# Minibinder design against an NlpC/P60 domain-containing protein from Bacillota

Target sequence: MGFSKKSWYGIDSYVAPLKAKAWQGRKAHIEAMINQAYKYTGKPWLAGCSSSPAYGVDCSGLVIQGLYAGGISPVPTSSIGHAHPGNEWNSRNLGADKHLKRVAYSQRRRGDLVFYYQPGTHTIWHVAIYLGHNRVIESWPPCVMVAPISNSQRNVNAGIKRPFI

Starting binder sequence: MSLRERVKEEVKEILKNASKLSKEELKKKYLEAIEQLRKEGGEELKNAEDVAEAMFSILDEFRGNLTPEQVKAGALGYFVVEEYLENN

In silico complex, binder last:
């Protein structure tokens, strides 16, 4: 996913409010993330954007906002945080984040992050939130939707990460 | 028409009314569609997981060429099926 400098200038930085408390179990944190993601349904895919549900997000922006609501504040390996346009953390940054535990595909569970290689490469290009039942919620052009985990345009082939152990 | 096709037509009608109905009205219609599958599905749809998967596969058919309101209404369908499965 690349930047679109024209599409997101002037969109304010956003950090979704935390919706699960530390004493609540793992399920509450997962559901907080997923409920936050559902607020974006129908909102446009916007390259390089991690905005509020009033606007839109790219693939990693949706995940980042869900993680904020669930209680995780991922930090880019380059010390660039999710913020205003120009600092958008992408799916490769999430894929490399050591705070997110890798799990085997066969062990995938609601609340895991699923990563996709760009076709014909081994470069992570897309990330989505697994809902269970081989469905994900994702920001994929043109907008945020629930979708099968794999389809003719993308297959899960770059791994699974679990933010809420 | 088969049961699946009848329920698919109900989902299509829900999506056509996406901008006209409240979230609660849309949820009610999805629950009615789920109940139709449960009651009429016989041995092919004999438990909540079978009913849920039937609904998921129907909803999957409506991913293209939707207005933003219809995308929201479709996503609500997935959410309702997830709740149904969790509670049954």
């Amino acid at each position: 996913m690349g930047f679109s400098k024209k599409s997101w200038y002037g969109i304010d930085s956003y950090v979704a409010p935390l919706k699960a408390k530390a004493w609540q179990g793992r399920k509450a944190h997962i559901e907080a993330m997923i409920n936050q993601a559902y607020k974006y349904t129908g909102k446009p895919w916007l390259a390089g954007c991690s905005s509020s549900p009033a606007y839109g997000v790219d693939c990693s922006g949706l995940v980042i906002q869900g993680l904020y609501a669930g209680g995780i504040s991922p930090v880019p390996t380059s010390s660039i945080g999710h913020a205003h346009p120009g600092n958008e953390w992408n799916s490769r940054n999430l894929g490399a984040d050591k705070h997110l535990k890798r799990v085997a595909y066969s062990q995938r569970r609601r609340g895991d992050l699923v990563f996709y290689y760009q076709p014909g490469t081994h470069t992570i290009w897309h990330v989505a939130i697994y809902l269970g039942h081989n469905r994900v919620i994702e920001s994929w052009p043109p907008c945020v939707m629930v979708a099968p985990i794999s389809n003719s345009q993308r297959n899960v082939n770059a791994g699974i990460k679990r933010p809420f152990i | 028409m088969s049961l699946r096709e009848r329920v698919k037509e109900e989902v299509k009608e829900i999506l056509k009314n996406a901008s006209k109905l409240s979230k609660e009205e849309l949820k009610k219609k999805y629950l009615e569609a789920i109940e139709q599958l449960r009651k009429e599905g016989g041995e092919e749809l004999k438990n909540a997981e079978d009913v849920a998967e039937a609904m998921f596969s129907i909803l999957d058919e409506f991913r293209g060429n939707l207005t933003p309101e219809q995308v929201k209404a479709g996503a609500l369908g997935y959410f309702v099926v997830e709740e149904y499965l969790e509670n049954n």

All structures and binding effects described here were predicted rather than measured, and experiments might show something different.

## The end of binder helix 3 and the following loop

In the first trial, binder Asp60 was changed to Ile, and computed binding went down. In the starting design, this helix 3 aspartate formed a salt bridge with target Arg135 and rested against target Pro148. With isoleucine, the binder could not be placed reliably on the target, so there were no new contacts to compare. A branched hydrocarbon cannot pair with an arginine's charge, which suggested that the acidic group mattered more here than added hydrophobic surface. The starting design remained the parent sequence.

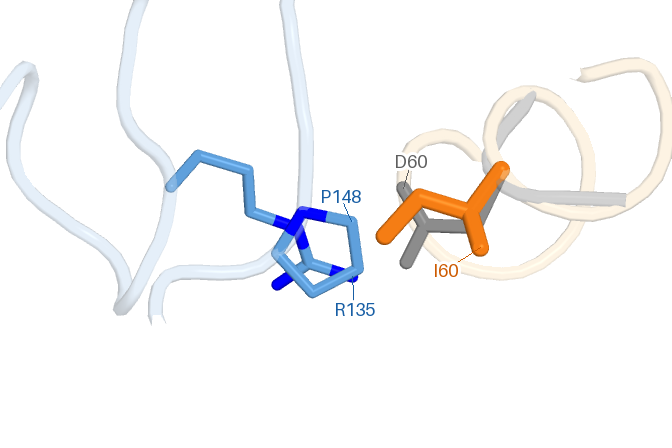
Binder Asp60 to Ile, laid onto the earlier design's pose beside target Arg135 and Pro148, with the old side chain in gray, the new one in orange and target residues in blue. These views use one predicted model apiece and draw its polar contacts as dashes; the discussion ignores those that don't recur across predictions.

Changing binder Arg63 to Ala also lowered computed binding. From the loop after helix 3, the arginine had lain across target Met145, Ala147 and Pro148 and made a hydrogen bond to the backbone of target Val146. Alanine removed a positive charge that had sat near target Arg154, but it also removed almost the whole side chain, and the variant had no dependable pose. A methyl group was probably too short to cover this stretch of target strand. The replacement was dropped.

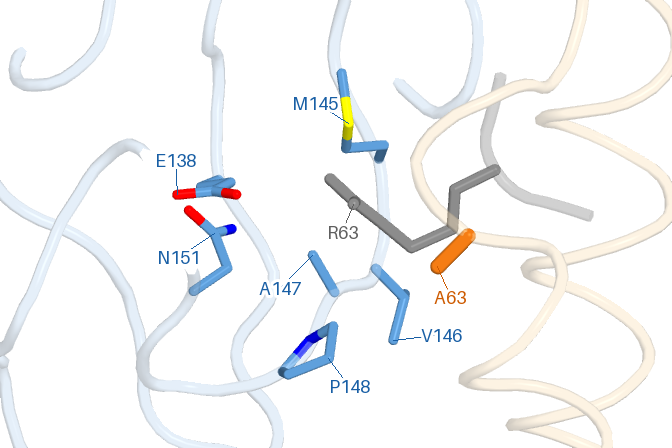
Binder Arg63 to Ala, with target Met145, Val146, Ala147 and Pro148 among the residues shown.

## Binder helix 4 at target Tyr38

The next trial took binder Phe79 to Lys, and computed binding went up sharply. Both side chains packed against Tyr38, on a helix of the target. Lysine can lay its methylene groups along an aromatic ring while keeping its charged tip in water, which may have suited this spot better than a bulky, wholly nonpolar ring. The contacts themselves did not account for so large a gain, and binder Arg63 even lost its hydrogen bond to the target Val146 backbone. This variant became the parent sequence.

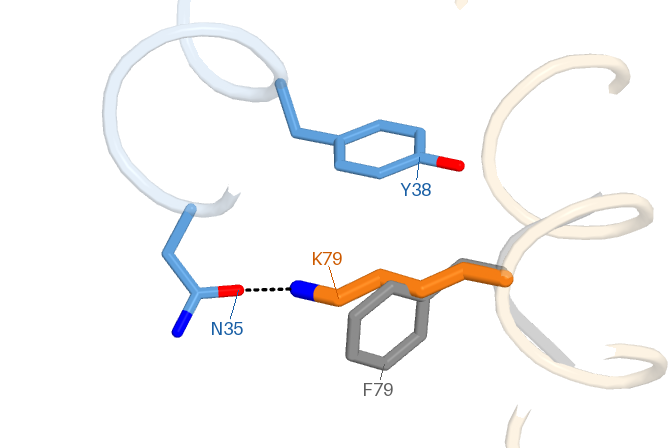
Binder Phe79 to Lys, next to target Asn35 and Tyr38.

## Around target Arg135

Two replacements were made together, binder Asp60 to Glu and Tyr78 to Lys. Computed binding fell steeply. In the parent sequence, Asp60 paired with target Arg135 and touched target Pro148, while Tyr78, on helix 4, packed against target Val146. The variant's position on the target was uncertain. Glutamate kept the negative charge but lengthened the side chain, possibly upsetting the geometry of the salt bridge, and lysine brought a charge toward a nonpolar valine. Either could have been responsible, and neither was kept.

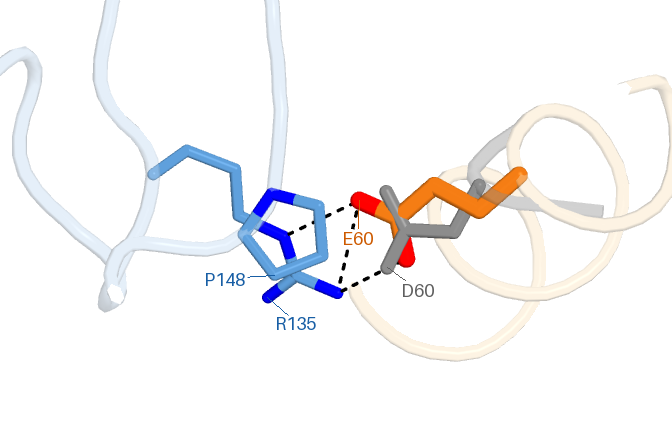
Binder Asp60 to Glu, with target Arg135 and Pro148.

Computed binding also went far down when binder Glu53 was changed to Trp. This helix 3 glutamate had shared target Arg135 with binder Asp60, forming a salt bridge of its own. No trustworthy pose emerged with tryptophan. An indole can stack on an arginine, but it supplies no negative charge, and losing the ion pair was a plausible cause of the drop. Glu53 stayed.

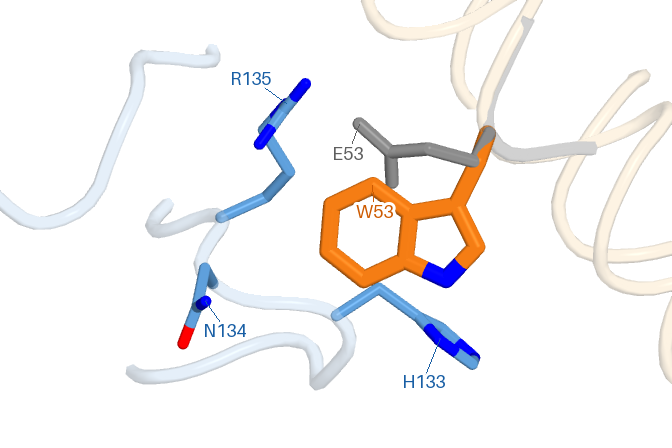
Binder Glu53 to Trp, near target His133, Asn134 and Arg135.

## The early turns of binder helix 4

Binder Gly74 to Asn raised computed binding. Neither residue made a steady contact with the target, so the interface offered no direct explanation. Glycine is unusually flexible and tends to destabilize the middle of a helix, and giving this position a side chain may have helped helix 4 hold its shape. Asn74 joined Lys79 in the parent sequence.

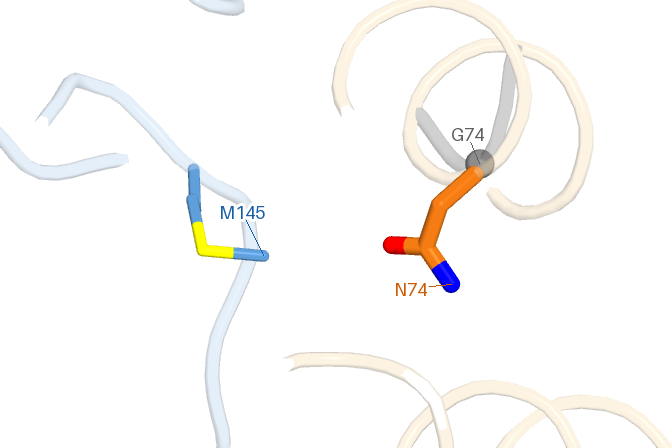
Binder Gly74 to Asn, with target Met145.

With binder Glu69 changed to Lys, computed binding stayed about level. This helix 4 position had no lasting contact with the target before or after the replacement. Reversing a charge can matter greatly within a salt bridge, but here there was apparently no target partner close enough to respond. The parent sequence kept Glu69.

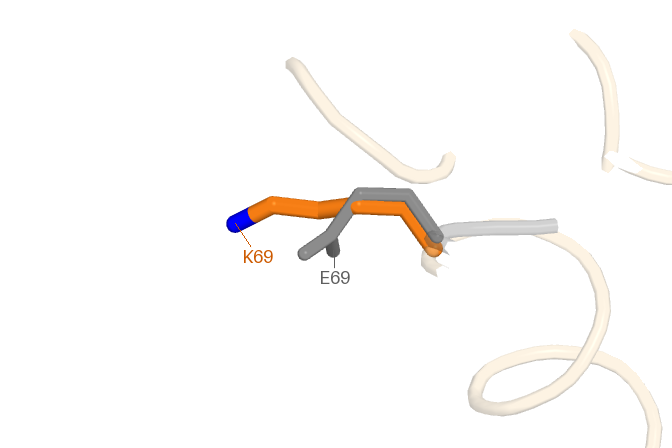
Binder Glu69 to Lys, with no target residue near enough to be drawn.

## The binder loop and helix 4, facing target Tyr38 and Met145

A trial combining binder Leu66 to Arg with Lys79 to His sent computed binding down. Loop position 66 did not engage the target steadily with either side chain. His79 kept the packing against target Tyr38 and added both packing and a hydrogen bond with target Asn35, while binder Arg63 lost touch with target Met145. The new hydrogen bond therefore did not guarantee a better design. The loss could not be assigned to one replacement, and both were discarded.

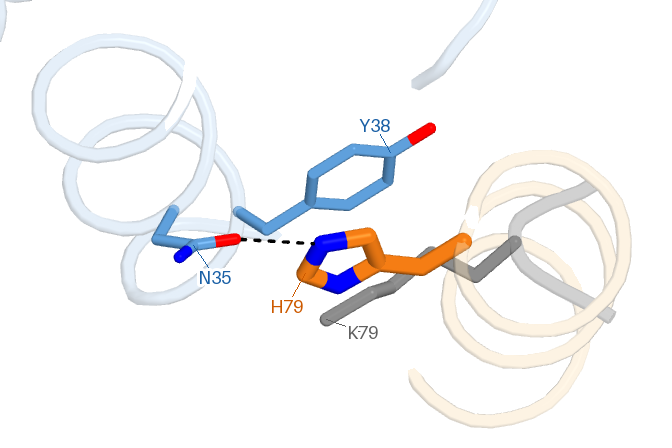
Binder Lys79 to His, beside target Asn35 and Tyr38.

Binder Leu66 to Met together with Val71 to Ser left computed binding essentially unchanged. Met66, like the leucine, made no steady target contact. On helix 4, Val71 had packed against target Gly42, Cys143 and Met145, whereas the smaller serine reached only Met145.

Nearby, binder Arg63 gained a salt bridge with target Glu138, but it also moved close to the like charge of target Arg154 and away from target Pro148. Binder Ala75 lost its contact with target Tyr38. These gains and losses may have offset one another, and the full valine contact did not seem indispensable. The parent sequence stayed as it was.

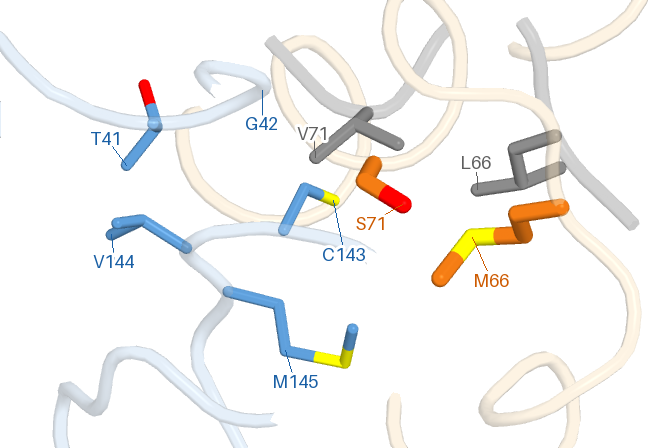
Binder Val71 to Ser and Leu66 to Met, with target Thr41, Gly42, Cys143, Val144 and Met145.

When binder Lys79 was changed to Ser, computed binding declined. Serine still touched target Tyr38, as every residue tried at this position had, so simply making that contact did not explain the differences among them. Lysine's length, flexibility and positive charge together may have fitted the tyrosine's surroundings better than either a ring or a short hydroxyl side chain. Lys79 was retained.

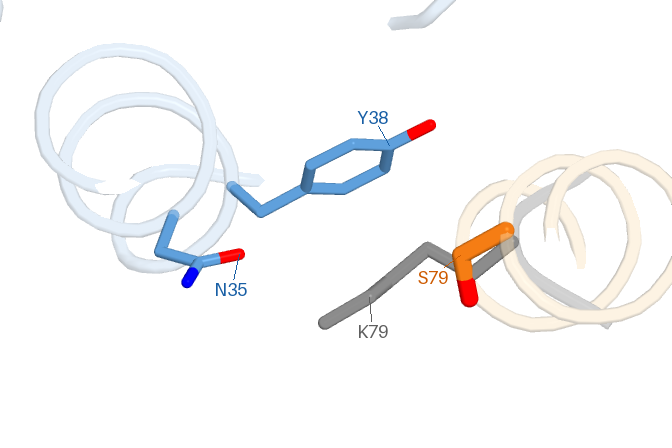
Binder Lys79 to Ser, next to target Asn35 and Tyr38.

## Target His133, Arg135 and the neighboring strand

Changing binder Phe56 to Trp brought computed binding down. The phenylalanine, on helix 3 between Glu53 and Asp60, had packed against both target His133 and target Arg135. Tryptophan held on to His133 but no longer lay against the arginine. Its larger ring system probably could not sit in the orientation that let phenylalanine reach both, and the replacement was not carried forward.

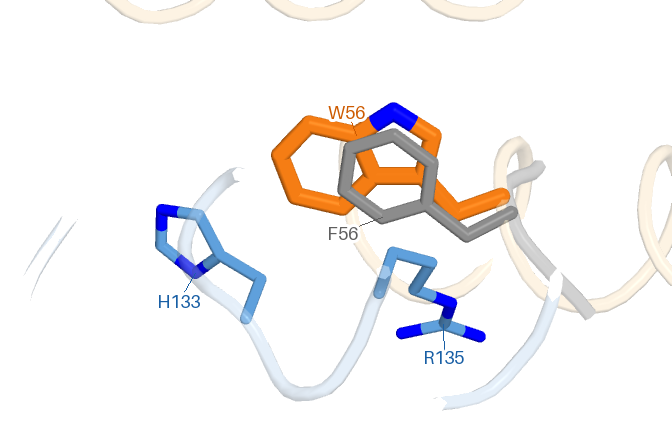
Binder Phe56 to Trp, with target His133 and Arg135.

The next trial paired binder Arg63 to Gln with Val71 to Ala, and computed binding went up. Arg63 had been packing against target Met145, Ala147 and Pro148. Glutamine gave up Met145, kept Ala147 and Pro148, and restored the hydrogen bond to the target Val146 backbone. Ala71 only grazed target Cys143, Val144 and Met145, where valine had packed against Gly42, Cys143 and Met145. Binder Ala75 exchanged its contact with target Tyr38 for one with target Val146.

A neutral amide is well suited to an exposed strand backbone, and less bulk at position 71 may have let helix 4 settle differently against the target. Neither replacement was tested alone, so the gain belonged to the pair. Both entered the parent sequence.

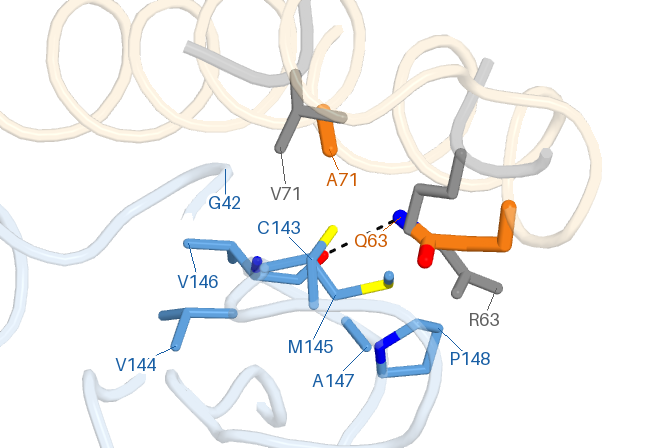
Binder Arg63 to Gln and Val71 to Ala, with target Gly42 and the strand from Cys143 to Pro148.

Binder Phe56 to Thr produced a large fall in computed binding. Threonine still touched target Arg135 but lost target His133, and the salt bridge between binder Glu53 and Arg135 disappeared as well. The larger and smaller residues tried here had thus each kept a different half of phenylalanine's contacts. The phenyl ring appeared to be the size that spanned both target residues, and it may have helped hold the arginine where Glu53 could reach it. Phe56 remained.

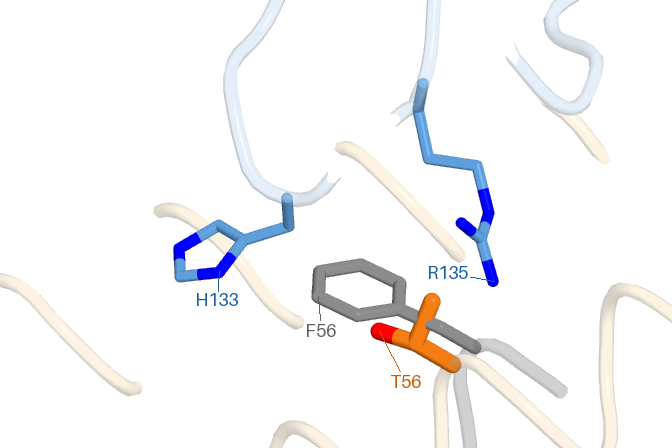
Binder Phe56 to Thr, with target His133 and Arg135.

For binder Glu53 to Gln combined with Lys72 to Tyr, computed binding went far down. Glu53 had paired with target Arg135, and Lys72, on helix 4, had rested against target Thr41. Neither new residue made a steady target contact. The binder shifted on the target, with binder Asp60 leaving target Pro148 and binder Leu85 leaving target His133.

Glutamine has nearly the shape of glutamate without its charge, so the result agreed with the tryptophan trial in suggesting a need for an acid at position 53. Tyr72 could also have contributed, however. Both replacements were rejected.

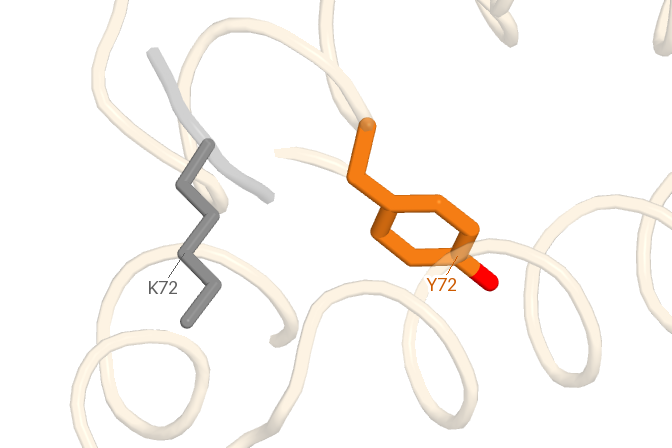
Binder Lys72 to Tyr, with the old binder laid onto the new pose and no target residue close enough to be drawn.

## Around target Val146

Computed binding held roughly steady when binder Gln63 was changed to Leu. Leucine packed against target Ala147, but lost the contact with target Pro148 and could not make glutamine's hydrogen bond to the target Val146 backbone. Meanwhile, binder Ala71 settled against target Met145 and binder Ala75 drew away from Val146. The hydrogen bond thus seemed dispensable. Given the earlier alanine result, position 63 probably needed enough side chain to reach the strand, whether polar or not. The parent sequence kept Gln63.

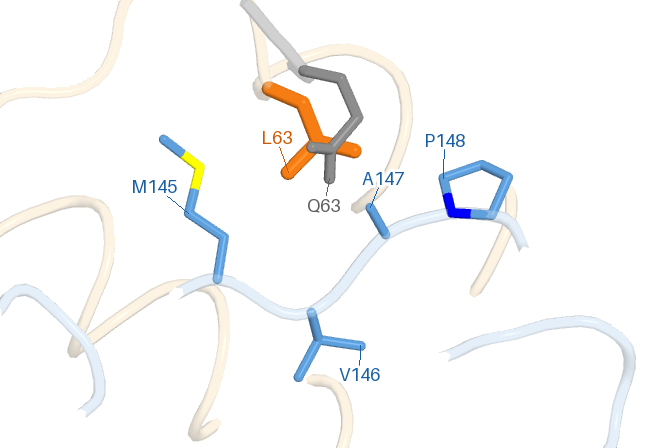
Binder Gln63 to Leu, beside target Met145, Val146, Ala147 and Pro148.

Binder Ala75 to Ile drove computed binding down substantially. The alanine, on helix 4, had fitted against target Thr41 and Val146, and the isoleucine variant could not be positioned with any certainty. Where a helix lies close to its partner, a methyl group may be all that fits. The branched side chain probably crowded this space and held the surfaces apart, and Ala75 was kept.

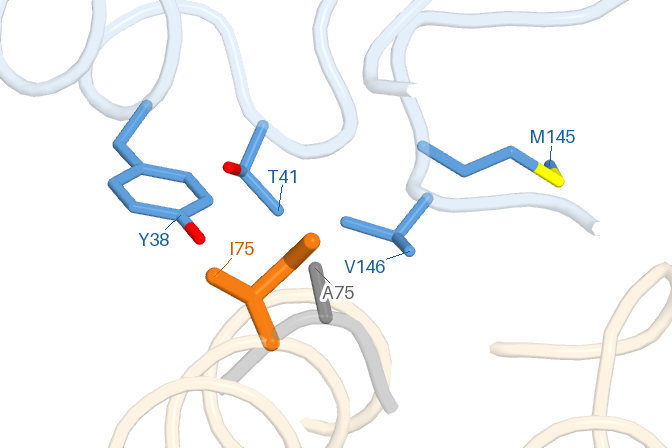
Binder Ala75 to Ile, among target Tyr38, Thr41, Met145 and Val146.

Changing binder Tyr78 to Ile caused a steep drop in computed binding. In the parent sequence, the tyrosine packed against target Arg135 and Val146, while isoleucine reached only Val146. Binder Ala71 gained packing against target Met145, but binder Glu53 lost its salt bridge with Arg135. As with Phe56 to Thr, removing an aromatic ring beside the arginine coincided with the loss of a neighboring ion pair, suggesting that the rings helped position it. The earlier variant containing Lys78 was consistent with this, although it carried a second replacement. Tyr78 stayed.

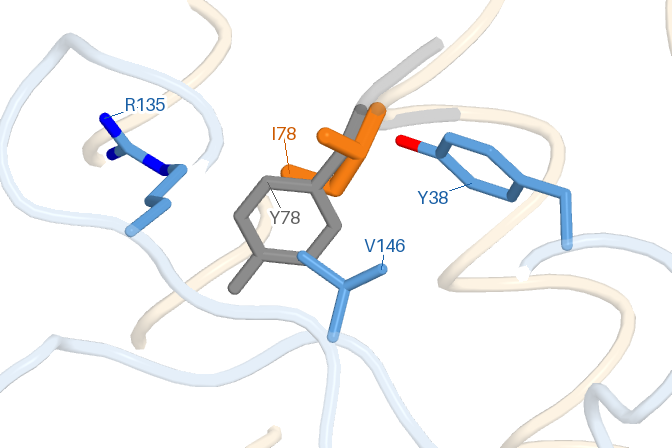
Binder Tyr78 to Ile, with target Tyr38, Arg135 and Val146.

## The final complex

The best design overall carried four replacements: Arg63 to Gln, Val71 to Ala, Gly74 to Asn and Phe79 to Lys. Its computed binding was far above that of the starting design, and its interface was predicted with confidence.

Final binder sequence: MSLRERVKEEVKEILKNASKLSKEELKKKYLEAIEQLRKEGGEELKNAEDVAEAMFSILDEFQGNLTPEQAKANALGYKVVEEYLENN

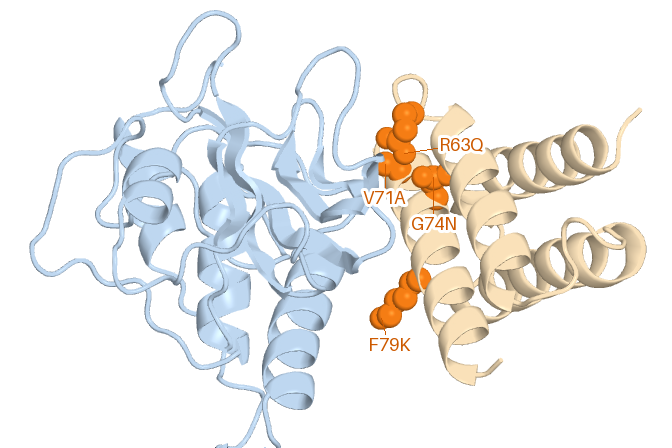
The whole final complex, with the target in pale blue, the binder in pale orange and the side chains that differ from the start as orange spheres.

## What the target wants from a binder

The predictions favored a binder that surrounded target Arg135 with acids and aromatic rings. Binder Glu53 and Asp60 supplied the salt bridges, Phe56 spanned target His133 and Arg135, and Tyr78 spanned target Arg135 and Val146. Every variant that altered one of these positions lowered computed binding.

Along the target strand, the predictions favored a side chain of moderate length at binder position 63, with glutamine and leucine about equal, and a small residue at position 75, against target Thr41 and Val146. Alanine at position 71 was favored in combination with Gln63. Lysine was the best residue tried at position 79, against target Tyr38, and asparagine outperformed glycine at position 74 without a steady target contact.

The rest of the modelled interface paired binder Pro68 with target Gly42, Lys72 with target Thr41, Glu82 with target Arg110 through a salt bridge, and Leu85 with target His133. None of these positions was varied alone, so their preferences remained open.

The changes to avoid, according to the predictions, were removing either acid beside target Arg135, enlarging or shrinking binder Phe56, giving up the ring of Tyr78, shortening position 63 to alanine or position 79 to serine, and adding bulk at position 75.